A histidine on a surface loop sits at the centre of this binding site, with a short strand and a phenylalanine-bearing helix nearby. The target is a pentapeptide repeat-containing protein from Flavobacteriaceae, possibly a single domain of it, and the binder is a nanobody.

Target sequence: MNDSENKTISEFISAYKNGQRKFANWNFNEDNSVEGLDLQNIHFEECFLFLNLRNTNLANAKFITCNIKTADFRGANMTNAIIKNCRVEGVMFKGAITDQLVFKENYCHSTTVGQDDFETFFKETDID

Starting nanobody: EVQLVESGGGLVQAGGSLRLSCVASGITLKKSINAWYRQPPGNERDWVATILKSRIEYADSVKGRFTVSRDNAKNTLYLQMNSLEPEDTATYYCWDDRKRIWGQGTLVTVSS

Predicted structure:
Amino acid sequence: MNDSENKTISEFISAYKNGQRKFANWNFNEDNSVEGLDLQNIHFEECFLFLNLRNTNLANAKFITCNIKTADFRGANMTNAIIKNCRVEGVMFKGAITDQLVFKENYCHSTTVGQDDFETFFKETDID
Amino acid sequence: EVQLVESGGGLVQAGGSLRLSCVASGITLKKSINAWYRQPPGNERDWVATILKSRIEYADSVKGRFTVSRDNAKNTLYLQMNSLEPEDTATYYCWDDRKRIWGQGTLVTVSS
């Protein structure tokens, strides 16, 4: 409770290594990175995750009611991951493994976006 | 070089109409998610409308008065604003979500 307001990326990594899988009300910005780490089965709830998640193992990860605006998932393994009820403005997925990824009831510029929008717009790898 | 350029702002009497344009270069608008935002003087940017493919959503405050359209041949996004009120006074910006880029904005002033 008192220490939750000062949680750091190092405390997060330690908690995961000690077996914690559910992380509620954690807040990280783009200065933080977990690039390349194994974070499979992790469950984020009500978090701000403006994170560098490139090449991370996020198999079976859950992002529930999170703000993941501008989060960087490029190259990540997101097999069976769930992204639900999240803000997803500007998120990046180029090169990510998204087999069986569930993307539903998310919000992009106040517009509800779902699985069809994920396949059409969010996986886009070359706009030019 | 990716660029969005808004135009069409100006001074208009309450009840009047304006049409804003957002011309894109270096990106194809129909393959992206685009939005209009506005920033009233001294306030944060507020969402106005979003277009992706053929779906368009509007903020409640502008629904029925504003219409978004896109001309794919001209790679241009439009905002038709009717029945303007002084509360619509703001700098209007277009946004492209996939390139994460704003235009420079165009000022709309609605006088009572």
């Amino acid at each position: 409770m008192n220490d939750s307001e000062n949680k750091t990326i190092s405390e997060f990594i330690s908690a995961y290594k000690n077996g914690q899988r559910k992380f509620a009300n954690w807040n990280f910005n783009e200065d933080n990175s977990v690039e390349g780490l194994d974070l499979q089965n992790i469950h984020f709830e009500e978090c701000f995750l403006f994170l560098n998640l490139r090449n991370t193992n996020l198999a079976n990860a859950k992002f529930i009611t999170c703000n993941i605006k501008t989060a960087d998932f490029r190259g990540a393994n997101m097999t069976n991951a769930i992204i639900k009820n999240c803000r997803v403005e500007g998120v990046m997925f180029k090169g990510a493994i998204t087999d069986q990824l569930v993307f539903k009831e998310n919000y992009c510029h106040s517009t509800t976006v779902g699985q069809d929008d994920f396949e059409t717009f969010f996986k886009e790898t070359d706009i030019d | 070089e990716v660029q969005l350029v808004e135009s069409g702002g100006g001074l208009v009497q309450a009840g009047g109409s304006l049409r804003l344009s957002c011309v894109a270069s270096g990106i194809t608008l129909k393959k992206s998610i685009n939005a209009w935002y506005r920033q009233p003087p001294g306030n944060e940017r507020d969402w106005v409308a979003t277009i992706l493919k053929s779906r368009i959503e509007y903020a409640d405050s502008v629904k029925g008065r504003f219409t978004v359209s896109r001309d794919n041949a001209k790679n241009t996004l439009y905002l038709q604003m009717n029945s303007l009120e002084p509360e619509d006074t703001a700098t209007y910006y277009c946004w492209d979500d996939r390139k994460r880029i704003w235009g420079q904005g165009t000022l709309v002033t609605v006088s009572s």

All structures and outcomes are computed, not measured, with changes in binding reflecting how a structure prediction model rates each interface. Residues are numbered sequentially along each chain, without an antibody numbering scheme.

In the starting design, the binder's Ala35, Tyr37, Trp47, Thr50, Trp95 and Asp97 surround that histidine, the target's His109. CDR2 meets the target strand at Thr111 and Thr112, while the binder's Ile33 and Arg98 lie against the helix at Phe121 and Phe122.

## Candidate 1

With glutamine in place of Ala35 and leucine in place of Lys99, the modelled interaction gets much weaker. Ala35, in CDR1, rests against target His109, while Lys99, in CDR3, forms a salt bridge with target Asp128. Glutamine may crowd the histidine, and leucine cannot pair with an acid, but the candidate has no reliable pose in which to check either idea. The starting design stays.

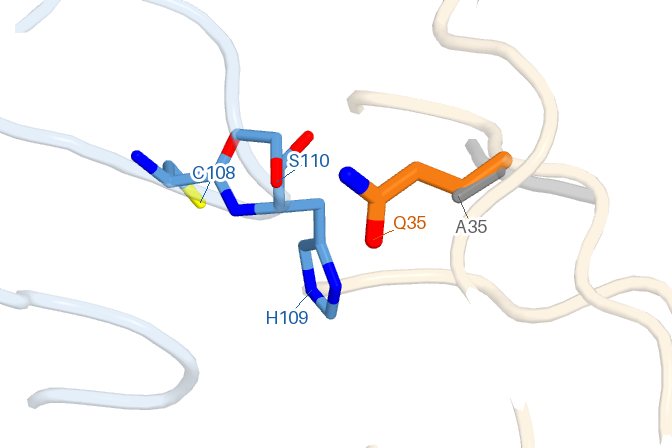
Glutamine (orange) in place of Ala35 (gray), overlaid on the earlier pose beside target Cys108, His109 and Ser110 (blue). Dashes in these pictures mark polar contacts in a single prediction; the text follows the consensus of the predictions, so the two can differ.

## Candidate 2

Glutamine in place of Gly26 and tyrosine in place of Trp95 make the modelled interaction stronger. Position 26, in CDR1, has no consistent contact with the target before or after. In CDR3, tyrosine keeps an aromatic ring against target His109 but gives up tryptophan's hydrogen bond to it. The smaller ring may fit more easily, though the contacts do not explain the gain. Both substitutions are carried forward.

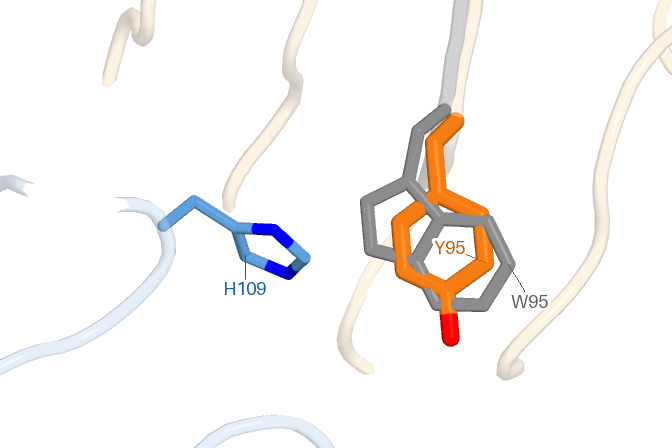
Tyrosine in place of Trp95, beside target His109.

## Candidate 3

Isoleucine in place of Thr50, with glycine in place of Arg100, leaves the modelled interaction far weaker than in the best design so far. Thr50, in CDR2, hydrogen bonds to the backbone of target His109, and Arg100, in CDR3, leans on target Thr70 and Gly90. Isoleucine has no hydroxyl and glycine no side chain, so either loss could explain why the candidate cannot be placed confidently. Neither is kept.

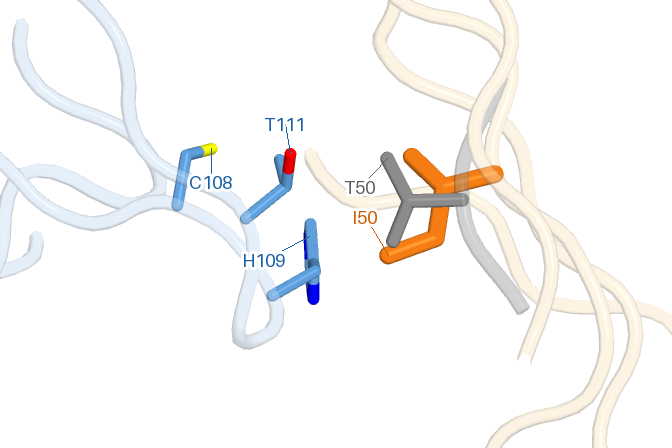
Isoleucine in place of Thr50, with target Cys108, His109 and Thr111.

## Candidate 4

This candidate has proline in place of Lys30 and isoleucine in place of Asp97, and the modelled interaction weakens sharply. Lys30, in CDR1, only grazes target Phe121, whereas Asp97, in CDR3, hydrogen bonds to target His109 and the backbone of Gly90. No dependable pose emerges. Isoleucine's side chain cannot make those bonds, and proline may also distort CDR1, so the cause is unresolved. Both are dropped.

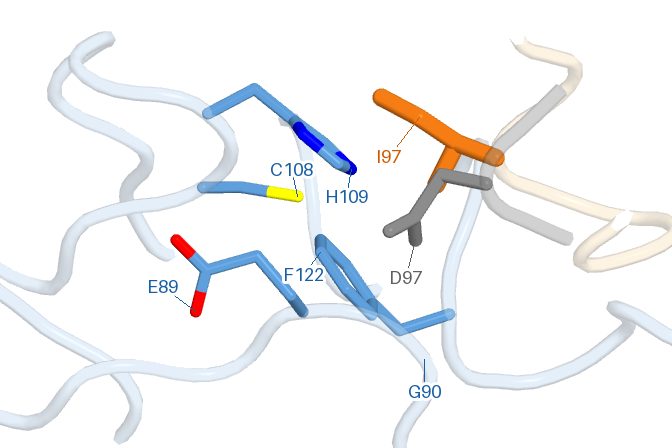
Isoleucine in place of Asp97, overlaid on the earlier pose near target Glu89, Gly90 and His109.

## Candidate 5

Tyrosine in place of Arg55 and phenylalanine in place of Arg98 greatly weaken the modelled interaction and are discarded. Arg55, in CDR2, pairs with target Asp117 and bonds to the backbone of Thr112. Arg98, in CDR3, bonds to the backbone of target Val91 while lying along Phe121, Phe122 and Thr125. The new pose is uncertain, but rigid, neutral rings probably cannot match arginine's long reach and charged tip.

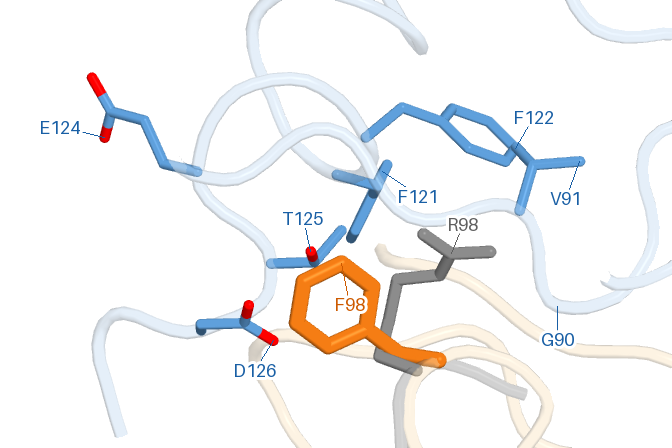
Phenylalanine in place of Arg98, overlaid on the earlier pose among target Val91, Phe121, Phe122 and Thr125.

## Candidate 6

Tryptophan returns in place of Tyr95, alongside asparagine in place of Asp97, and the modelled interaction becomes much weaker. Tryptophan regains its hydrogen bond to target His109. Asparagine keeps aspartate's hydrogen bonds but loses its close fit against target Glu89 and His109. Next door, the binder's Arg98 loses contact with target Val91, Phe122 and Thr125. Aspartate's charge may help organize CDR3, although the accompanying tryptophan prevents a firm assignment. Tyr95 and Asp97 remain.

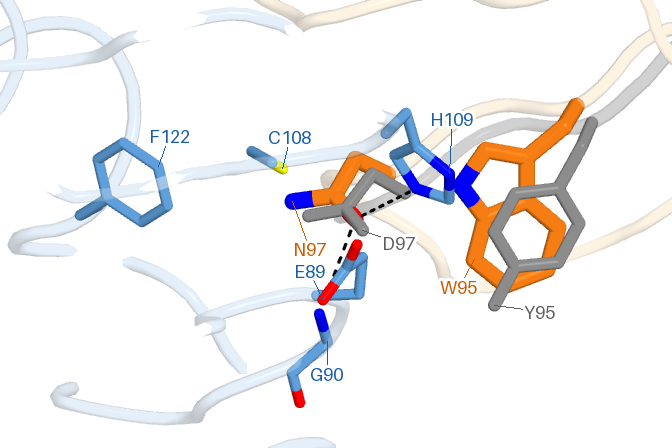
Asparagine in place of Asp97 and tryptophan in place of Tyr95, near target Glu89, Gly90 and His109.

## Candidate 7

Putting leucine in place of Arg55 and arginine in place of Lys99 gives a far weaker modelled interaction. Leucine merely brushes target Thr111 and Thr112, and both the backbone hydrogen bond and the salt bridge to target Asp117 disappear. Position 99 makes only glancing contact with the target's tail before and after, which makes the loss of Arg55 the likelier cause. The candidate is set aside.

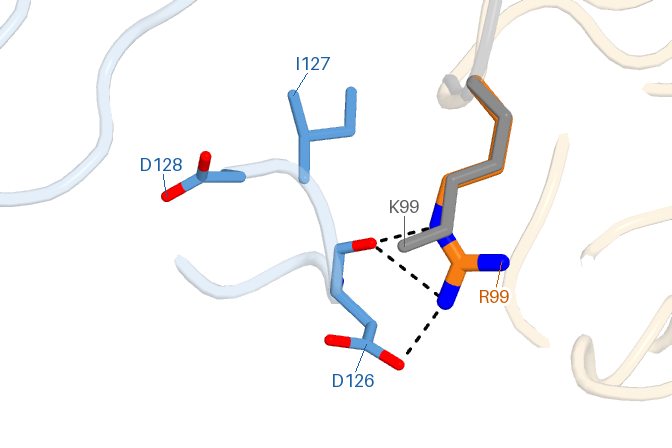
Arginine in place of Lys99, beside target Asp126, Ile127 and Asp128.

## Candidate 8

With histidine in place of Leu52 and glycine in place of Asp97, the modelled interaction is much weaker, and neither is retained. Leu52, in CDR2, sits against target Asp117 and Phe121. Histidine brings a more polar ring to that spot, while glycine removes the carboxylate beside target His109 and may loosen CDR3. Without a trustworthy pose, these explanations remain tentative.

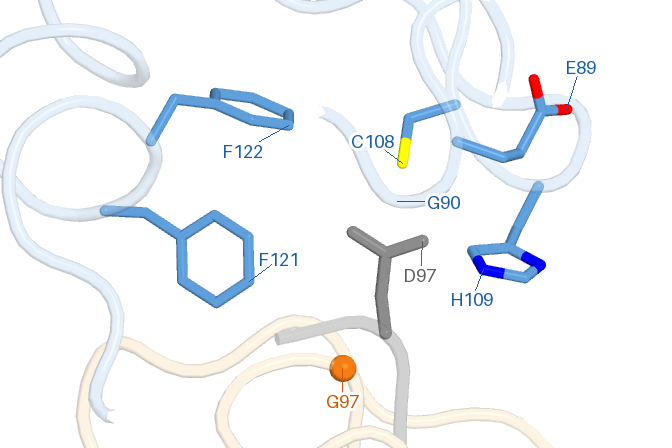
Glycine in place of Asp97, with target Glu89, Gly90 and His109.

## Candidate 9

Asparagine in place of Lys99 and lysine in place of Arg100 weaken the modelled interaction markedly. Asparagine settles against target Ile127, and lysine touches target Gly90 and Met92 where arginine touched Thr70 and Gly90. The binder's unchanged Arg98 gains a salt bridge to target Asp128 but leaves Val91, Phe122 and Thr125. Mild substitutions can thus redirect a neighbour, and the new ion pair seems a poor trade. Both are left behind.

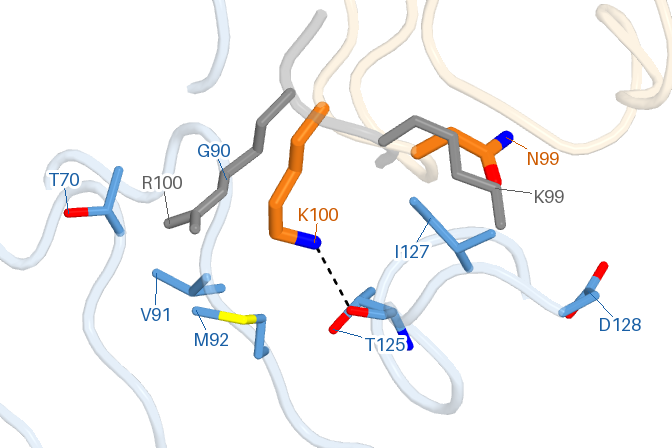
Lysine in place of Arg100 and asparagine in place of Lys99, near target Thr70, Gly90, Met92 and Ile127.

## Candidate 10

Here glutamine in place of Arg98 accompanies asparagine in place of Lys99, and the modelled interaction gets far weaker. Glutamine still meets target Phe121 and Thr125, but it misses Phe122 and the backbone of Val91, plausibly because it is shorter and uncharged. Asparagine only skims target Asp126 and Ile127, offering little in return. The best design so far is unchanged.

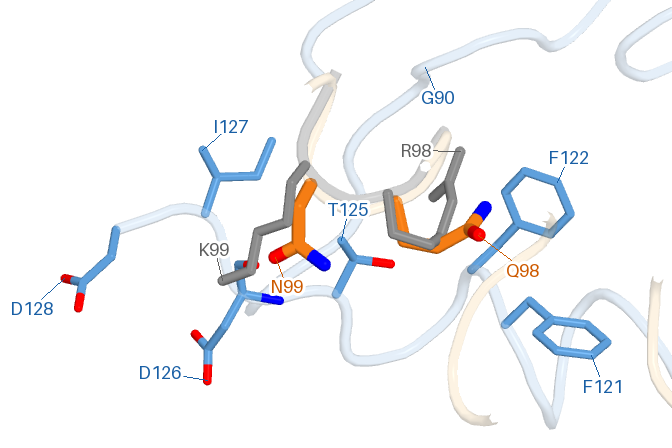
Glutamine in place of Arg98 and asparagine in place of Lys99, with target Phe121, Phe122, Thr125 and Ile127.

## Candidate 11

Tyrosine in place of Lys53, together with threonine in place of Arg98, makes the modelled interaction much weaker. Both original residues touch target Phe121, Lys53 from CDR2 and Arg98 from CDR3. The candidate finds no convincing pose and is dropped. Threonine is probably too short to span the target's helix and Val91, though the bulky tyrosine could contribute too.

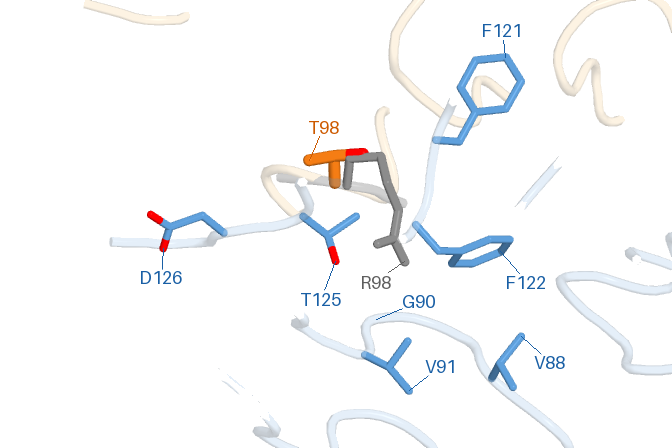
Threonine in place of Arg98, among target Val91, Phe121, Phe122 and Thr125.

## Candidate 12

When tyrosine stands in place of both Asp97 and Arg100, the modelled interaction weakens greatly. Both original side chains contact the target loop around Gly90, and aspartate also bonds to target His109. Large rings may overcrowd this region as well as removing its charged partners, but the pose is too uncertain to tell. Neither tyrosine is kept.

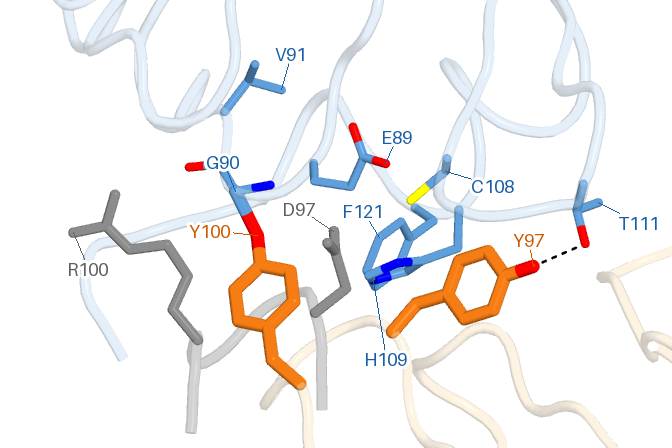
Tyrosines in place of Asp97 and Arg100, near target Glu89, Gly90 and His109.

## Candidate 13

Phenylalanine in place of Ile33 and leucine in place of Thr50 produce a much weaker modelled interaction. Ile33, in CDR1, already nestles against target Cys108, Phe121 and Phe122, where a larger side chain may not fit. Leucine, like isoleucine earlier at position 50, has no hydroxyl to offer the backbone of target His109. No reliable pose results, and both are discarded.

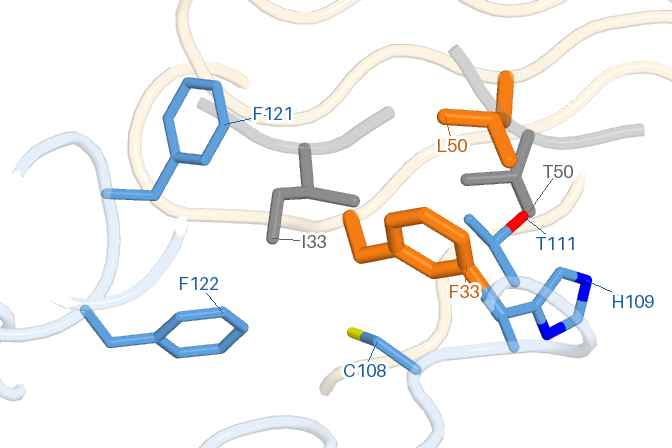
Phenylalanine in place of Ile33 and leucine in place of Thr50, with target Cys108, His109, Phe121 and Phe122.

## Candidate 14

With valine in place of Leu52 and threonine in place of Glu57, the modelled interaction gets stronger. Both lie in CDR2. Valine keeps contact with target Phe121 and exchanges Asp117 for Thr111 and Val113, more suitable company for a nonpolar side chain. Threonine rests on target Thr111, as glutamate did, and adds a hydrogen bond to it. Either change could account for the gain, and both are carried forward.

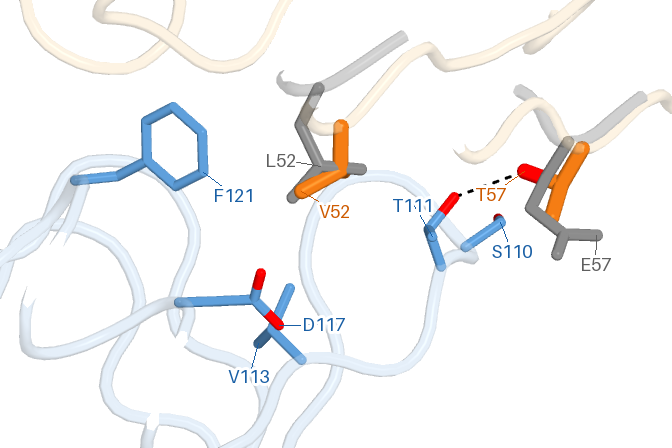
Valine in place of Leu52 and threonine in place of Glu57, beside target Thr111, Val113, Asp117 and Phe121.

## Candidate 15

Leucine in place of Thr50 and valine in place of Thr57 leave the modelled interaction far weaker than in the best design so far. Thr50 hydrogen bonds to the backbone of target His109, and Thr57 to target Thr111. Both replacements lack a hydroxyl, which may explain why the candidate has no well-defined pose even though valine mimics threonine's shape. The threonines stay.

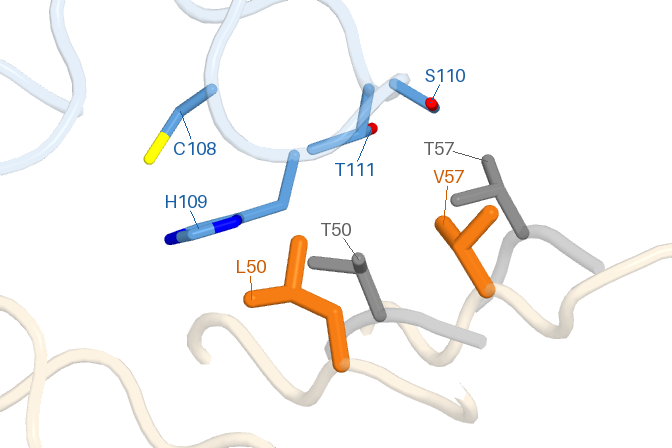
Leucine in place of Thr50 and valine in place of Thr57, near target His109, Ser110 and Thr111.

## Candidate 16

This candidate carries isoleucine in place of Thr57 and lysine in place of Arg98, and its modelled interaction is much weaker. Isoleucine touches target Thr111 without hydrogen bonding. Lysine stays against target Phe122 and Thr125 but loses arginine's fit against Phe121 and its bonds to the backbones of Val91 and Phe121. Positive charge alone appears unable to preserve those contacts. Neither substitution is kept.

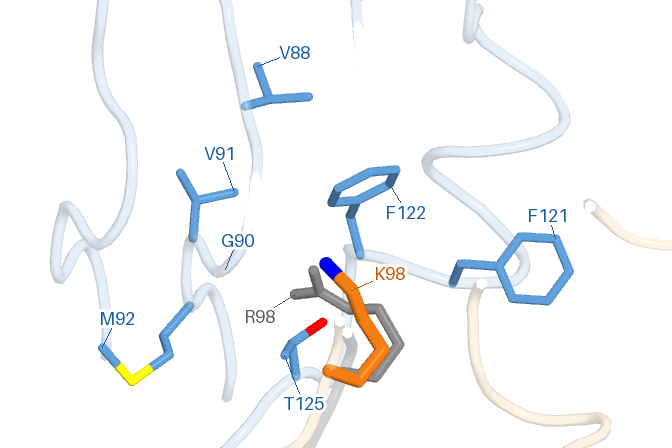
Lysine in place of Arg98, among target Val91, Phe121, Phe122 and Thr125.

## What the target asks of a binder

The best design overall is candidate 14, which differs from the start by Gln26, Val52, Thr57 and Tyr95. Its modelled interaction is far stronger than the starting design's, and its interface is predicted with confidence.

Final nanobody: EVQLVESGGGLVQAGGSLRLSCVASQITLKKSINAWYRQPPGNERDWVATIVKSRITYADSVKGRFTVSRDNAKNTLYLQMNSLEPEDTATYYCYDDRKRIWGQGTLVTVSS

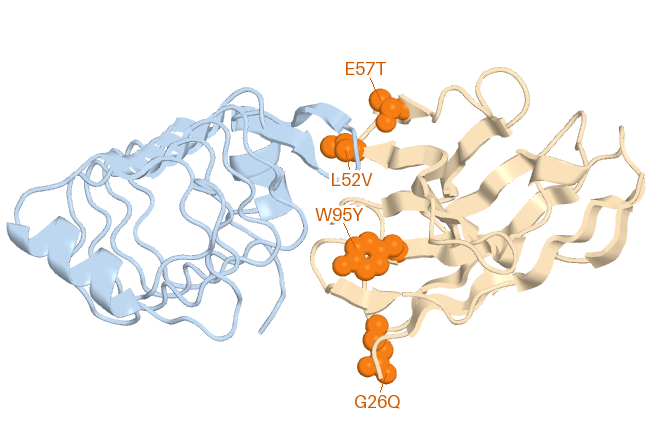
The final complex, with the target pale blue, the binder pale orange and the side chains that differ from the start as orange spheres.

Because substitutions come in pairs, preferences at single positions are inferences. Around target His109, the predictions favor a small Ala35, aromatic Tyr95 and hydrogen-bonding Thr50 and Asp97, supported by the untested framework residues Tyr37 and Trp47. Along the target's strand and helix, they favor modestly sized nonpolar side chains at binder positions 33 and 52, a hydroxyl at 57, and arginine at 55 to pair with target Asp117. They also favor arginine at binder position 98, where it lies along the target's phenylalanines and reaches the backbone of Val91.

Every candidate that replaces the binder's Thr50, Arg55, Asp97 or Arg98 has a much weaker modelled interaction. The predictions therefore argue against trading these polar anchors for hydrophobic bulk, against assuming that asparagine can stand in for aspartate or lysine for arginine, and against nearby CDR3 substitutions that draw Arg98 away from its contacts.